The target was the transcription regulator AsnC/Lrp ligand binding domain-containing protein from Paracoccaceae.

Target sequence: MRCVFVQFRCQPGKTYNVANDIYDREVVSELYSTSGEYDLIAKIYIPEDADVGHWLTEKLFDIPGISRTLTTMTFRAF

Starting nanobody, numbered sequentially along its chain: QVQLQESGGGLVQAGGSLRLSCAASGTIYISDRMGWYRQAPGKEREFVAAIFGNGIAGYADSVKGRFTISRDNAKNTVYLQMNSLKPEDTAVYYCAVSKLGSGPKPNKKYWGQGTQVTVSS

All structures and changes in binding described here were computed, and none was measured.

The first design, S31N/N54G/I56G, was predicted to leave binding about the same as in the starting nanobody. In CDR2 of the binder, Ile56 had rested against target Tyr16, which Gly56 only grazed. Binder Asn31 brushed target Tyr23, and position 54 made no lasting contact before or after. The Ile56 side chain thus seemed dispensable in this combination, and the starting nanobody remained the current lead.

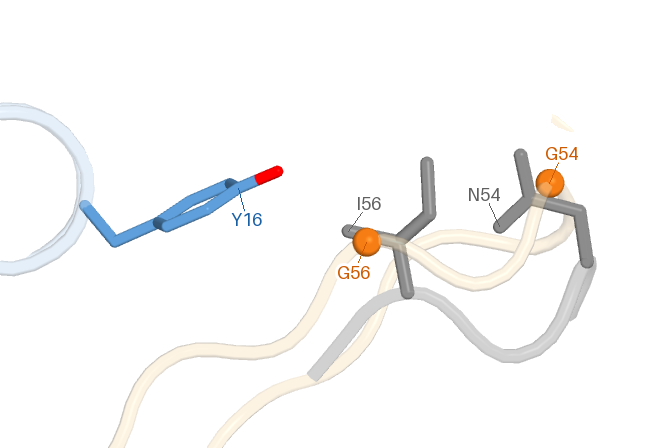
Edits I56G and N54G beside target Tyr16, with old side chains in gray, new ones in orange and target residues in blue. These views use one predicted model apiece and draw its polar contacts as dashes; the description keeps to bonds found in a majority of the models.

On its own, S31N made no appreciable difference to predicted binding. Neither serine nor asparagine at this CDR1 position engaged the target steadily, which probably explained the indifference. The edit was not kept.

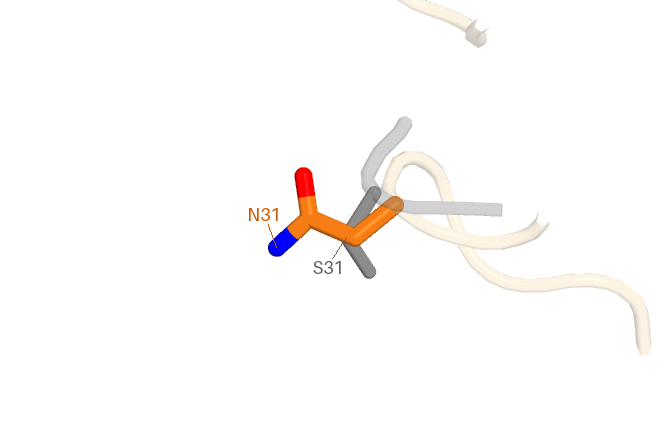
Edit S31N, with no target residue near enough to be drawn.

R33Y/S102A/P104K was predicted to diminish binding greatly. In the current lead, CDR1 Arg33 lay against target Tyr23, while in CDR3 Ser102 skimmed target Ser29 and Pro104 leaned on target Tyr45. The variant could not be placed reliably on the target, so its contacts were unknown. Loss of the arginine's charge or the proline's rigidity may have mattered, but the effects could not be separated, and the edits were dropped.

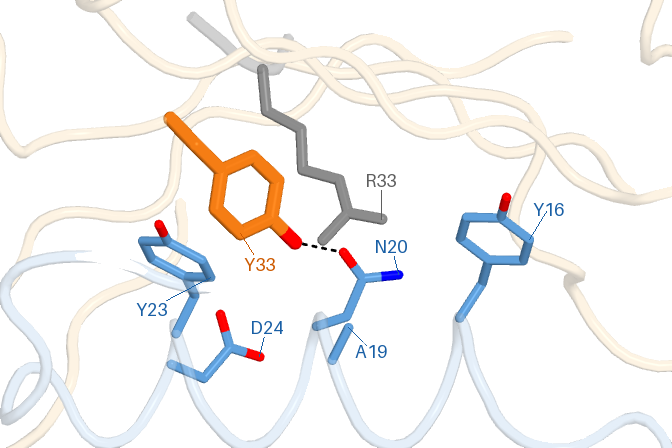
Edit R33Y with target Tyr16, Ala19, Asn20, Tyr23 and Asp24.

The combination R33M/G101H/G103P was predicted to diminish binding and was set aside. Besides Arg33, it replaced CDR3 Gly101 and Gly103, whose backbones had formed hydrogen bonds with target Ser29. No dependable model of the new complex emerged. Glycine permits backbone angles that other residues resist, so histidine and proline may have distorted the loop, although the loss of binder Arg33 could also have contributed.

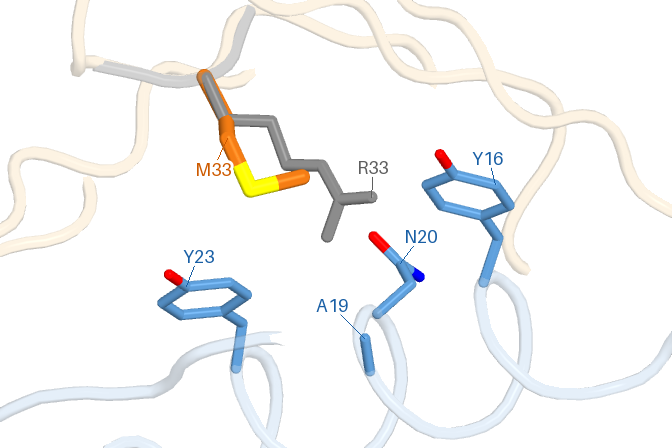
Edit R33M, overlaid on the earlier design's pose, with target Tyr16, Ala19, Asn20 and Tyr23.

With A57T, predicted binding was essentially unchanged. This CDR2 position had no persistent contact with the target as alanine, and the larger, more polar threonine gained none. The starting nanobody was still the current lead.

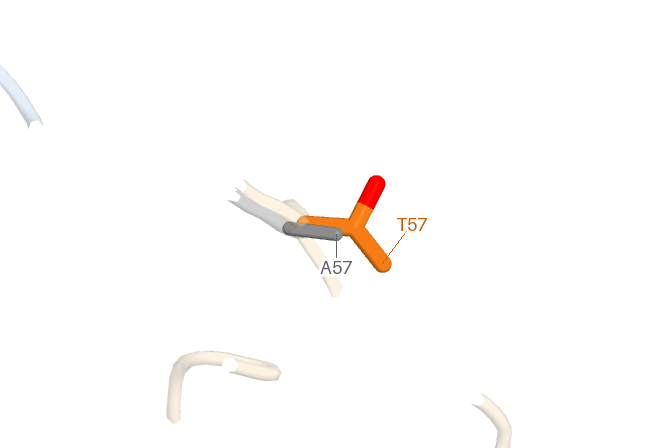
Edit A57T, with no target residue within drawing distance.

Next came G101K/S102K/G103D, which was predicted to diminish binding sharply. It put charged side chains along the CDR3 stretch that had met target Ser29, mainly through backbone hydrogen bonds, and the binding mode became uncertain. As in the earlier design that replaced both glycines, the loop may have needed small, flexible residues to present its backbone. The edits were discarded.

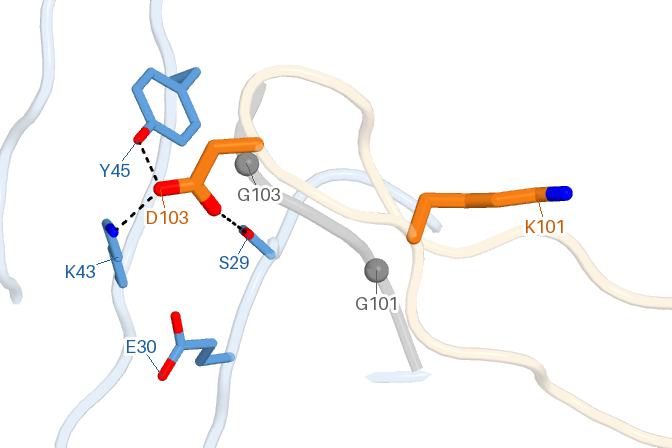
Edits G103D and G101K with target Ser29, Glu30, Lys43 and Tyr45.

I56G/A57T/S98T was predicted to boost binding and became the current lead. In CDR3, Thr98 settled against target Tyr23, whereas Ser98 had made no stable contact. Binder Gly56 and Thr57 only grazed target Tyr16, but the unedited binder Phe52 now lay against target Tyr16, Ala19 and Asn20. The extra methyl group of Thr98 may have suited the tyrosine ring, and removing Ile56 may have let Phe52 approach the target helix. I56G and A57T had both appeared in neutral designs, which hinted at a role for S98T or the combination, though no design isolated it.

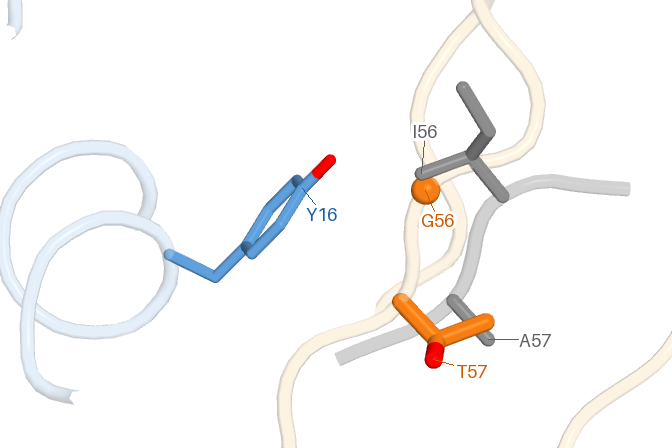
Edits I56G and A57T beside target Tyr16.

Built on this lead, N54I/T57L/P106L was predicted to diminish binding severely. Binder Asn54 and Thr57 had been only marginally in touch with target Tyr16, while CDR3 Pro106 had sat against target Val27. The variant's placement was unreliable. Losing a proline that both stiffened the loop and supplied a nonpolar contact was a plausible cause, but the CDR2 edits could not be excluded. None was retained.

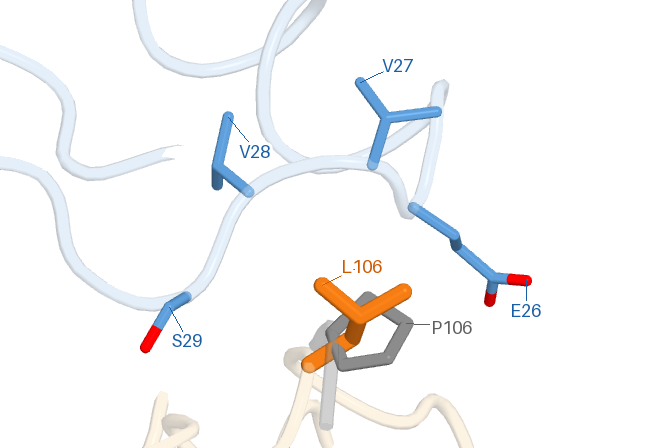
Edit P106L with target Glu26, Val27, Val28 and Ser29.

The CDR3 edits L100M/P104F/K109A were predicted to diminish binding substantially and were not carried forward. Binder Leu100 and Pro104 had contacted target Tyr23 and Tyr45, respectively. Binder Lys109 had lain along target Asp24 in a salt bridge, with its backbone hydrogen-bonded to target Glu26. No trustworthy arrangement was found for the variant. Alanine cannot form that charge pair, and the other edits changed the shape of nonpolar contacts, so any of them might have been responsible.

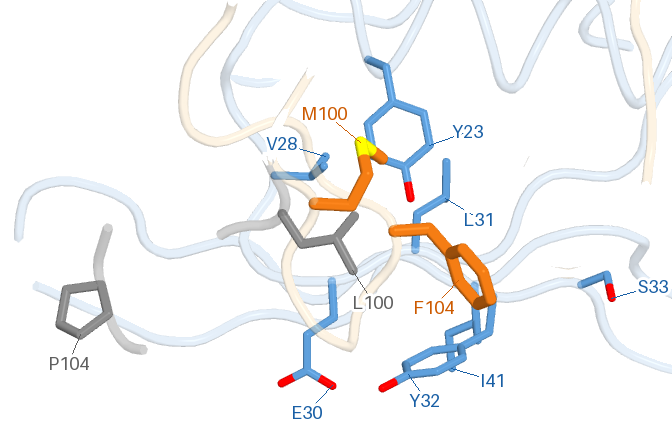
Edits P104F and L100M, overlaid on the earlier design's pose, with target residues including Tyr23, Val28, Glu30 and Leu31.

The design carrying I30S/S31N/K105R was predicted to boost binding, and it took over as the current lead. CDR1 positions 30 and 31 had no sustained contact with the target before or after, and CDR3 Arg105 brushed target Val28 and Ser29 just as the lysine had. The contacts did not explain the gain.

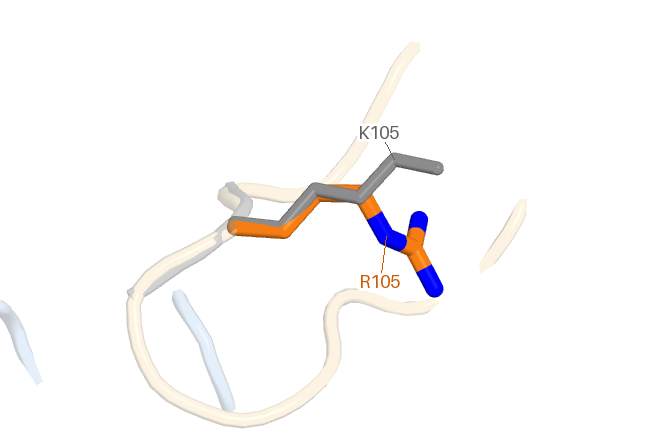
Edit K105R, with no target residue close enough to appear.

The single edit P106F was predicted to diminish binding greatly and was rejected. It removed the binder proline that had rested on target Val27, and the complex could no longer be modelled with confidence. Together with the earlier design containing P106L, this suggested that a larger hydrophobic side chain was no substitute for proline's compact ring and constrained backbone.

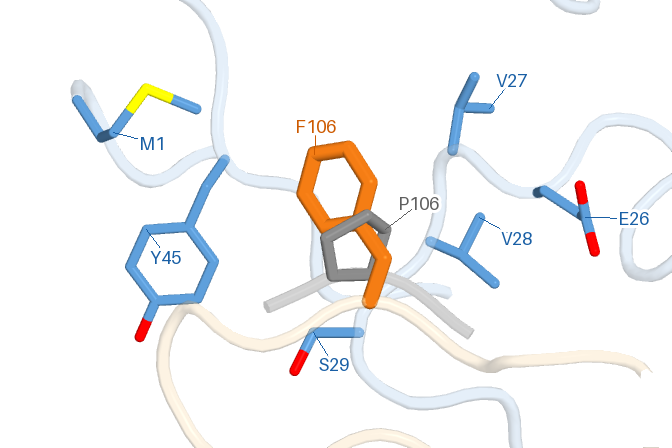
Edit P106F with target Met1, Glu26, Val27, Val28, Ser29 and Tyr45.

N54G/G56S/T98S was predicted to diminish binding. Binder Ser56 gained a hydrogen bond and close contact with target Tyr16, and binder Lys109 came to lie against target Glu26. However, Gly54 lost the asparagine's faint contact with target Tyr16, and Ser98 scarcely reached target Tyr23. The result fitted the idea that the methyl group of binder Thr98 was useful, without proving it. Added contacts did not guarantee a better prediction, and the current lead stood.

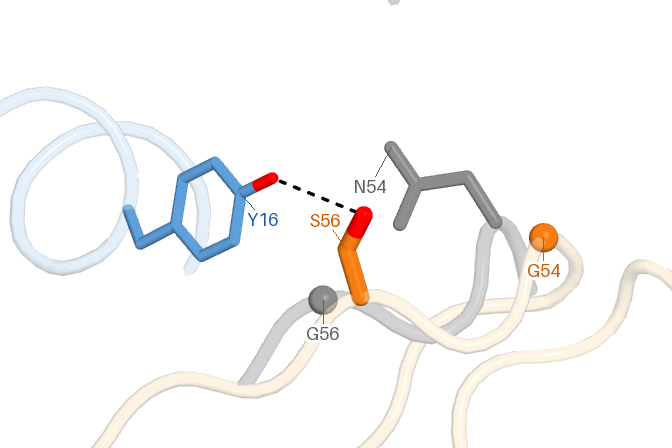
Edits G56S and N54G beside target Tyr16.

A lone CDR3 edit, N107Y, was predicted to diminish binding drastically. Binder Asn107 had hydrogen-bonded through its side chain to the backbone of target Tyr23, Val27 and Val28, paired its own backbone with that of Val28, and nestled against target Tyr23, Glu26 and Val28. The variant had no well-defined position on the target. A small amide can both donate and accept hydrogen bonds at close range, which a bulky tyrosine probably could not reproduce where the target helix gave way to a loop. Asparagine was retained.

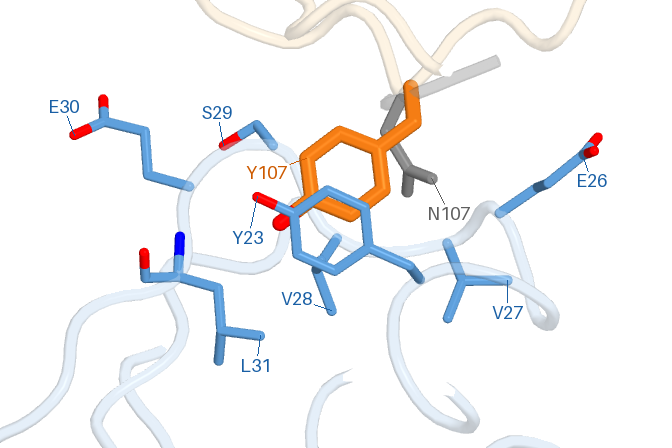
Edit N107Y with target Tyr23 and the stretch from Glu26 to Leu31.

In CDR1, R33E was predicted to diminish binding by a wide margin. In the current lead, binder Arg33 not only lay against target Tyr23 but also formed a hydrogen bond with target Asn20 and a salt bridge with target Asp24. The new contacts could not be determined, but the shorter glutamate would have brought a negative charge toward that aspartate. Designs with tyrosine or methionine here had also fared poorly, consistent with a need for a long, positive side chain. Arginine stayed.

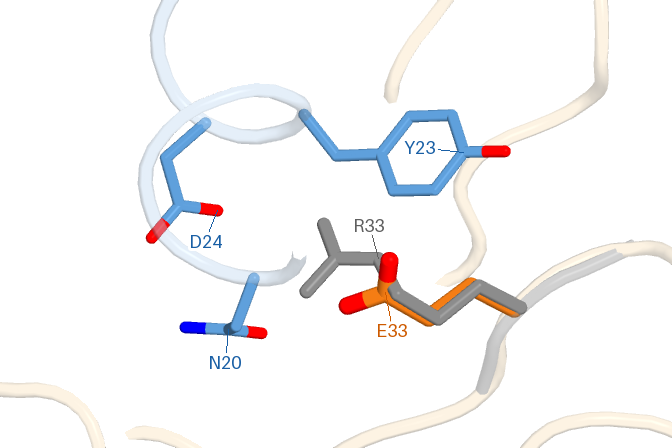
Edit R33E, overlaid on the earlier design's pose, with target Asn20, Tyr23 and Asp24.

Together, G101L/P104T/N107F were predicted to diminish binding strongly, leaving the current lead in place. They altered the binder glycine that paired with the backbone of target Ser29, the proline against target Tyr45, and the asparagine bonded to the target backbone. The resulting pose was uncertain. Phenylalanine has no side-chain hydrogen-bonding group, and given the N107Y result, that edit alone might have sufficed.

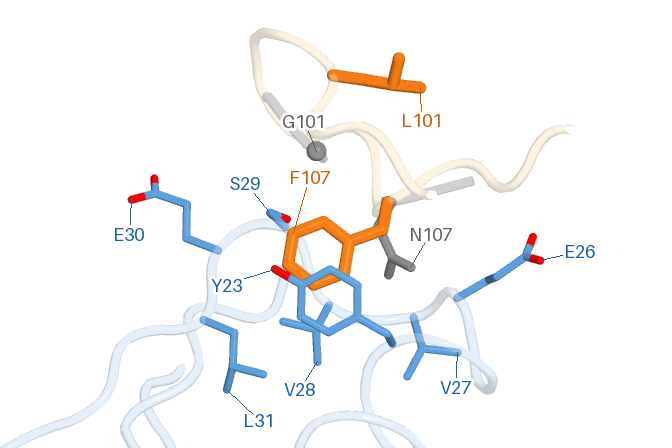
Edits N107F and G101L with target Tyr23 and the stretch from Glu26 to Leu31.

In CDR2, G58L was predicted to boost binding greatly, and this design became the current lead. Binder Gly58 had hardly reached target Tyr16, whereas Leu58 fitted against target Tyr16, Asn17 and Asn20. New hydrogen bonds also appeared, from binder Arg33 to the backbone of target Asn20 and from binder Asn54 to target Tyr16. The leucine probably filled vacant space beside the helix, covering part of the aromatic ring and steadying nearby polar contacts.

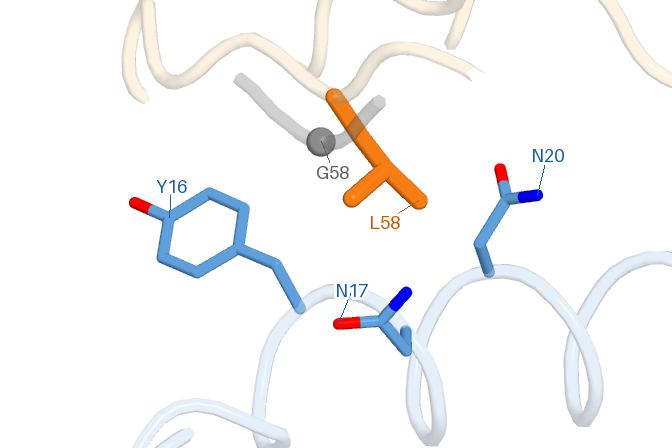
Edit G58L with target Tyr16, Asn17 and Asn20.

F52V/T98N/K109R was predicted to diminish binding markedly and was not adopted. Binder Phe52 had spanned target Tyr16, Ala19, Asn20 and Tyr23, but the smaller Val52 held no steady contact. Binder Asn98 still met target Tyr23. Binder Arg109 preserved the lysine's links to target Asp24 and Glu26, and added contact with target Tyr23 and a hydrogen bond to the backbone of target Asn20. Meanwhile, binder Arg33 lost its bonds to target Asn20 and Asp24. Both the missing aromatic ring and competition between the arginines could have contributed.

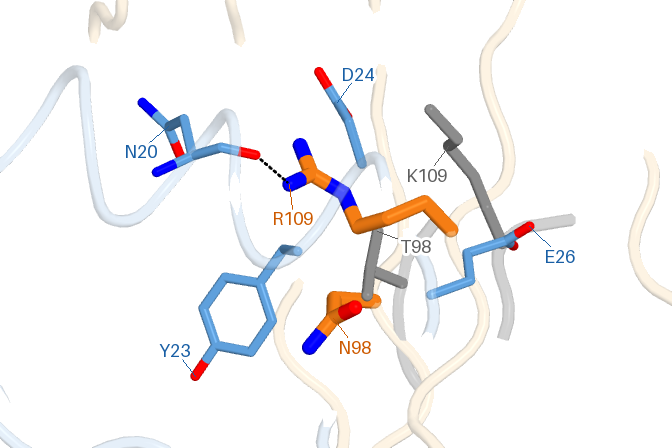
Edits K109R and T98N with target Asn20, Tyr23, Asp24 and Glu26.

The edits F52W/G103S/K109H were predicted to diminish binding steeply, so the current lead was kept. Despite its size, binder Trp52 held only target Tyr16 and Asn20. Binder Ser103 leaned on target Tyr45 instead of bonding to target Ser29, and binder His109 rested against target Glu26 without the former hydrogen bond or the salt bridge to target Asp24. Hydrogen bonds from binder Asn54 to target Tyr16 and from binder Gly101 to target Ser29 also disappeared, suggesting a disturbance across both loops that could not be assigned to one edit.

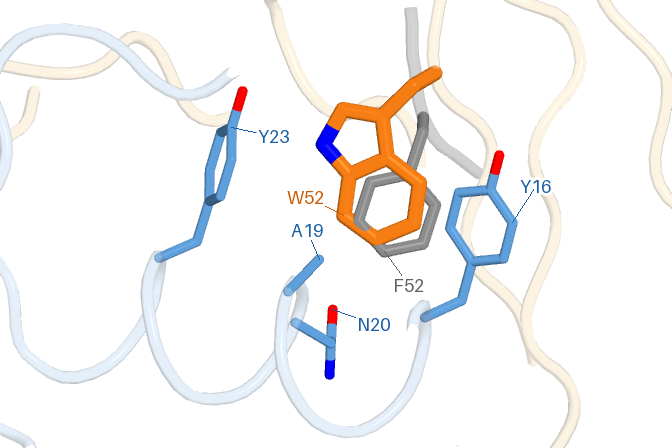
Edit F52W with target Tyr16, Ala19, Asn20 and Tyr23.

The best design overall carried I30S/S31N/I56G/A57T/G58L/S98T/K105R. These edits were predicted to boost binding greatly over the starting nanobody, and the interface was modelled with confidence.

Final sequence: QVQLQESGGGLVQAGGSLRLSCAASGTIYSNDRMGWYRQAPGKEREFVAAIFGNGGTLYADSVKGRFTISRDNAKNTVYLQMNSLKPEDTAVYYCAVTKLGSGPRPNKKYWGQGTQVTVSS

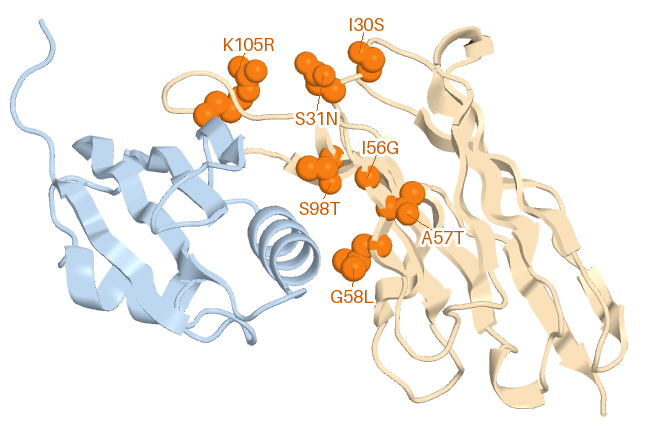
The whole final complex, with the target in pale blue, the binder in pale orange and side chains that differ from the start as orange spheres.

The predictions favored a binder that covered the target helix from Tyr16 to Asp24 with well-fitted side chains. These were leucine at binder position 58, the clearest single gain, phenylalanine at 52, and probably threonine at 98, which joined Leu100 against target Tyr23. Positive charge from binder Arg33 and Lys109 complemented target Asp24. Framework Tyr37 also bonded to that aspartate, while binder Phe47 contacted target Asn20 and binder Asn54 bonded to target Tyr16.

Along target Glu26 to Ser29 and at nearby Tyr45, the predictions favored preserving the shape and hydrogen bonding of CDR3, with asparagine at 107, glycines at 101 and 103, and prolines at 104 and 106. Single edits argued against a negative charge at binder position 33 and against aromatic bulk at 106 or 107. Combined edits argued, less directly, against resizing binder Phe52, replacing Lys109 or Pro104, and adding side chains at the CDR3 glycines.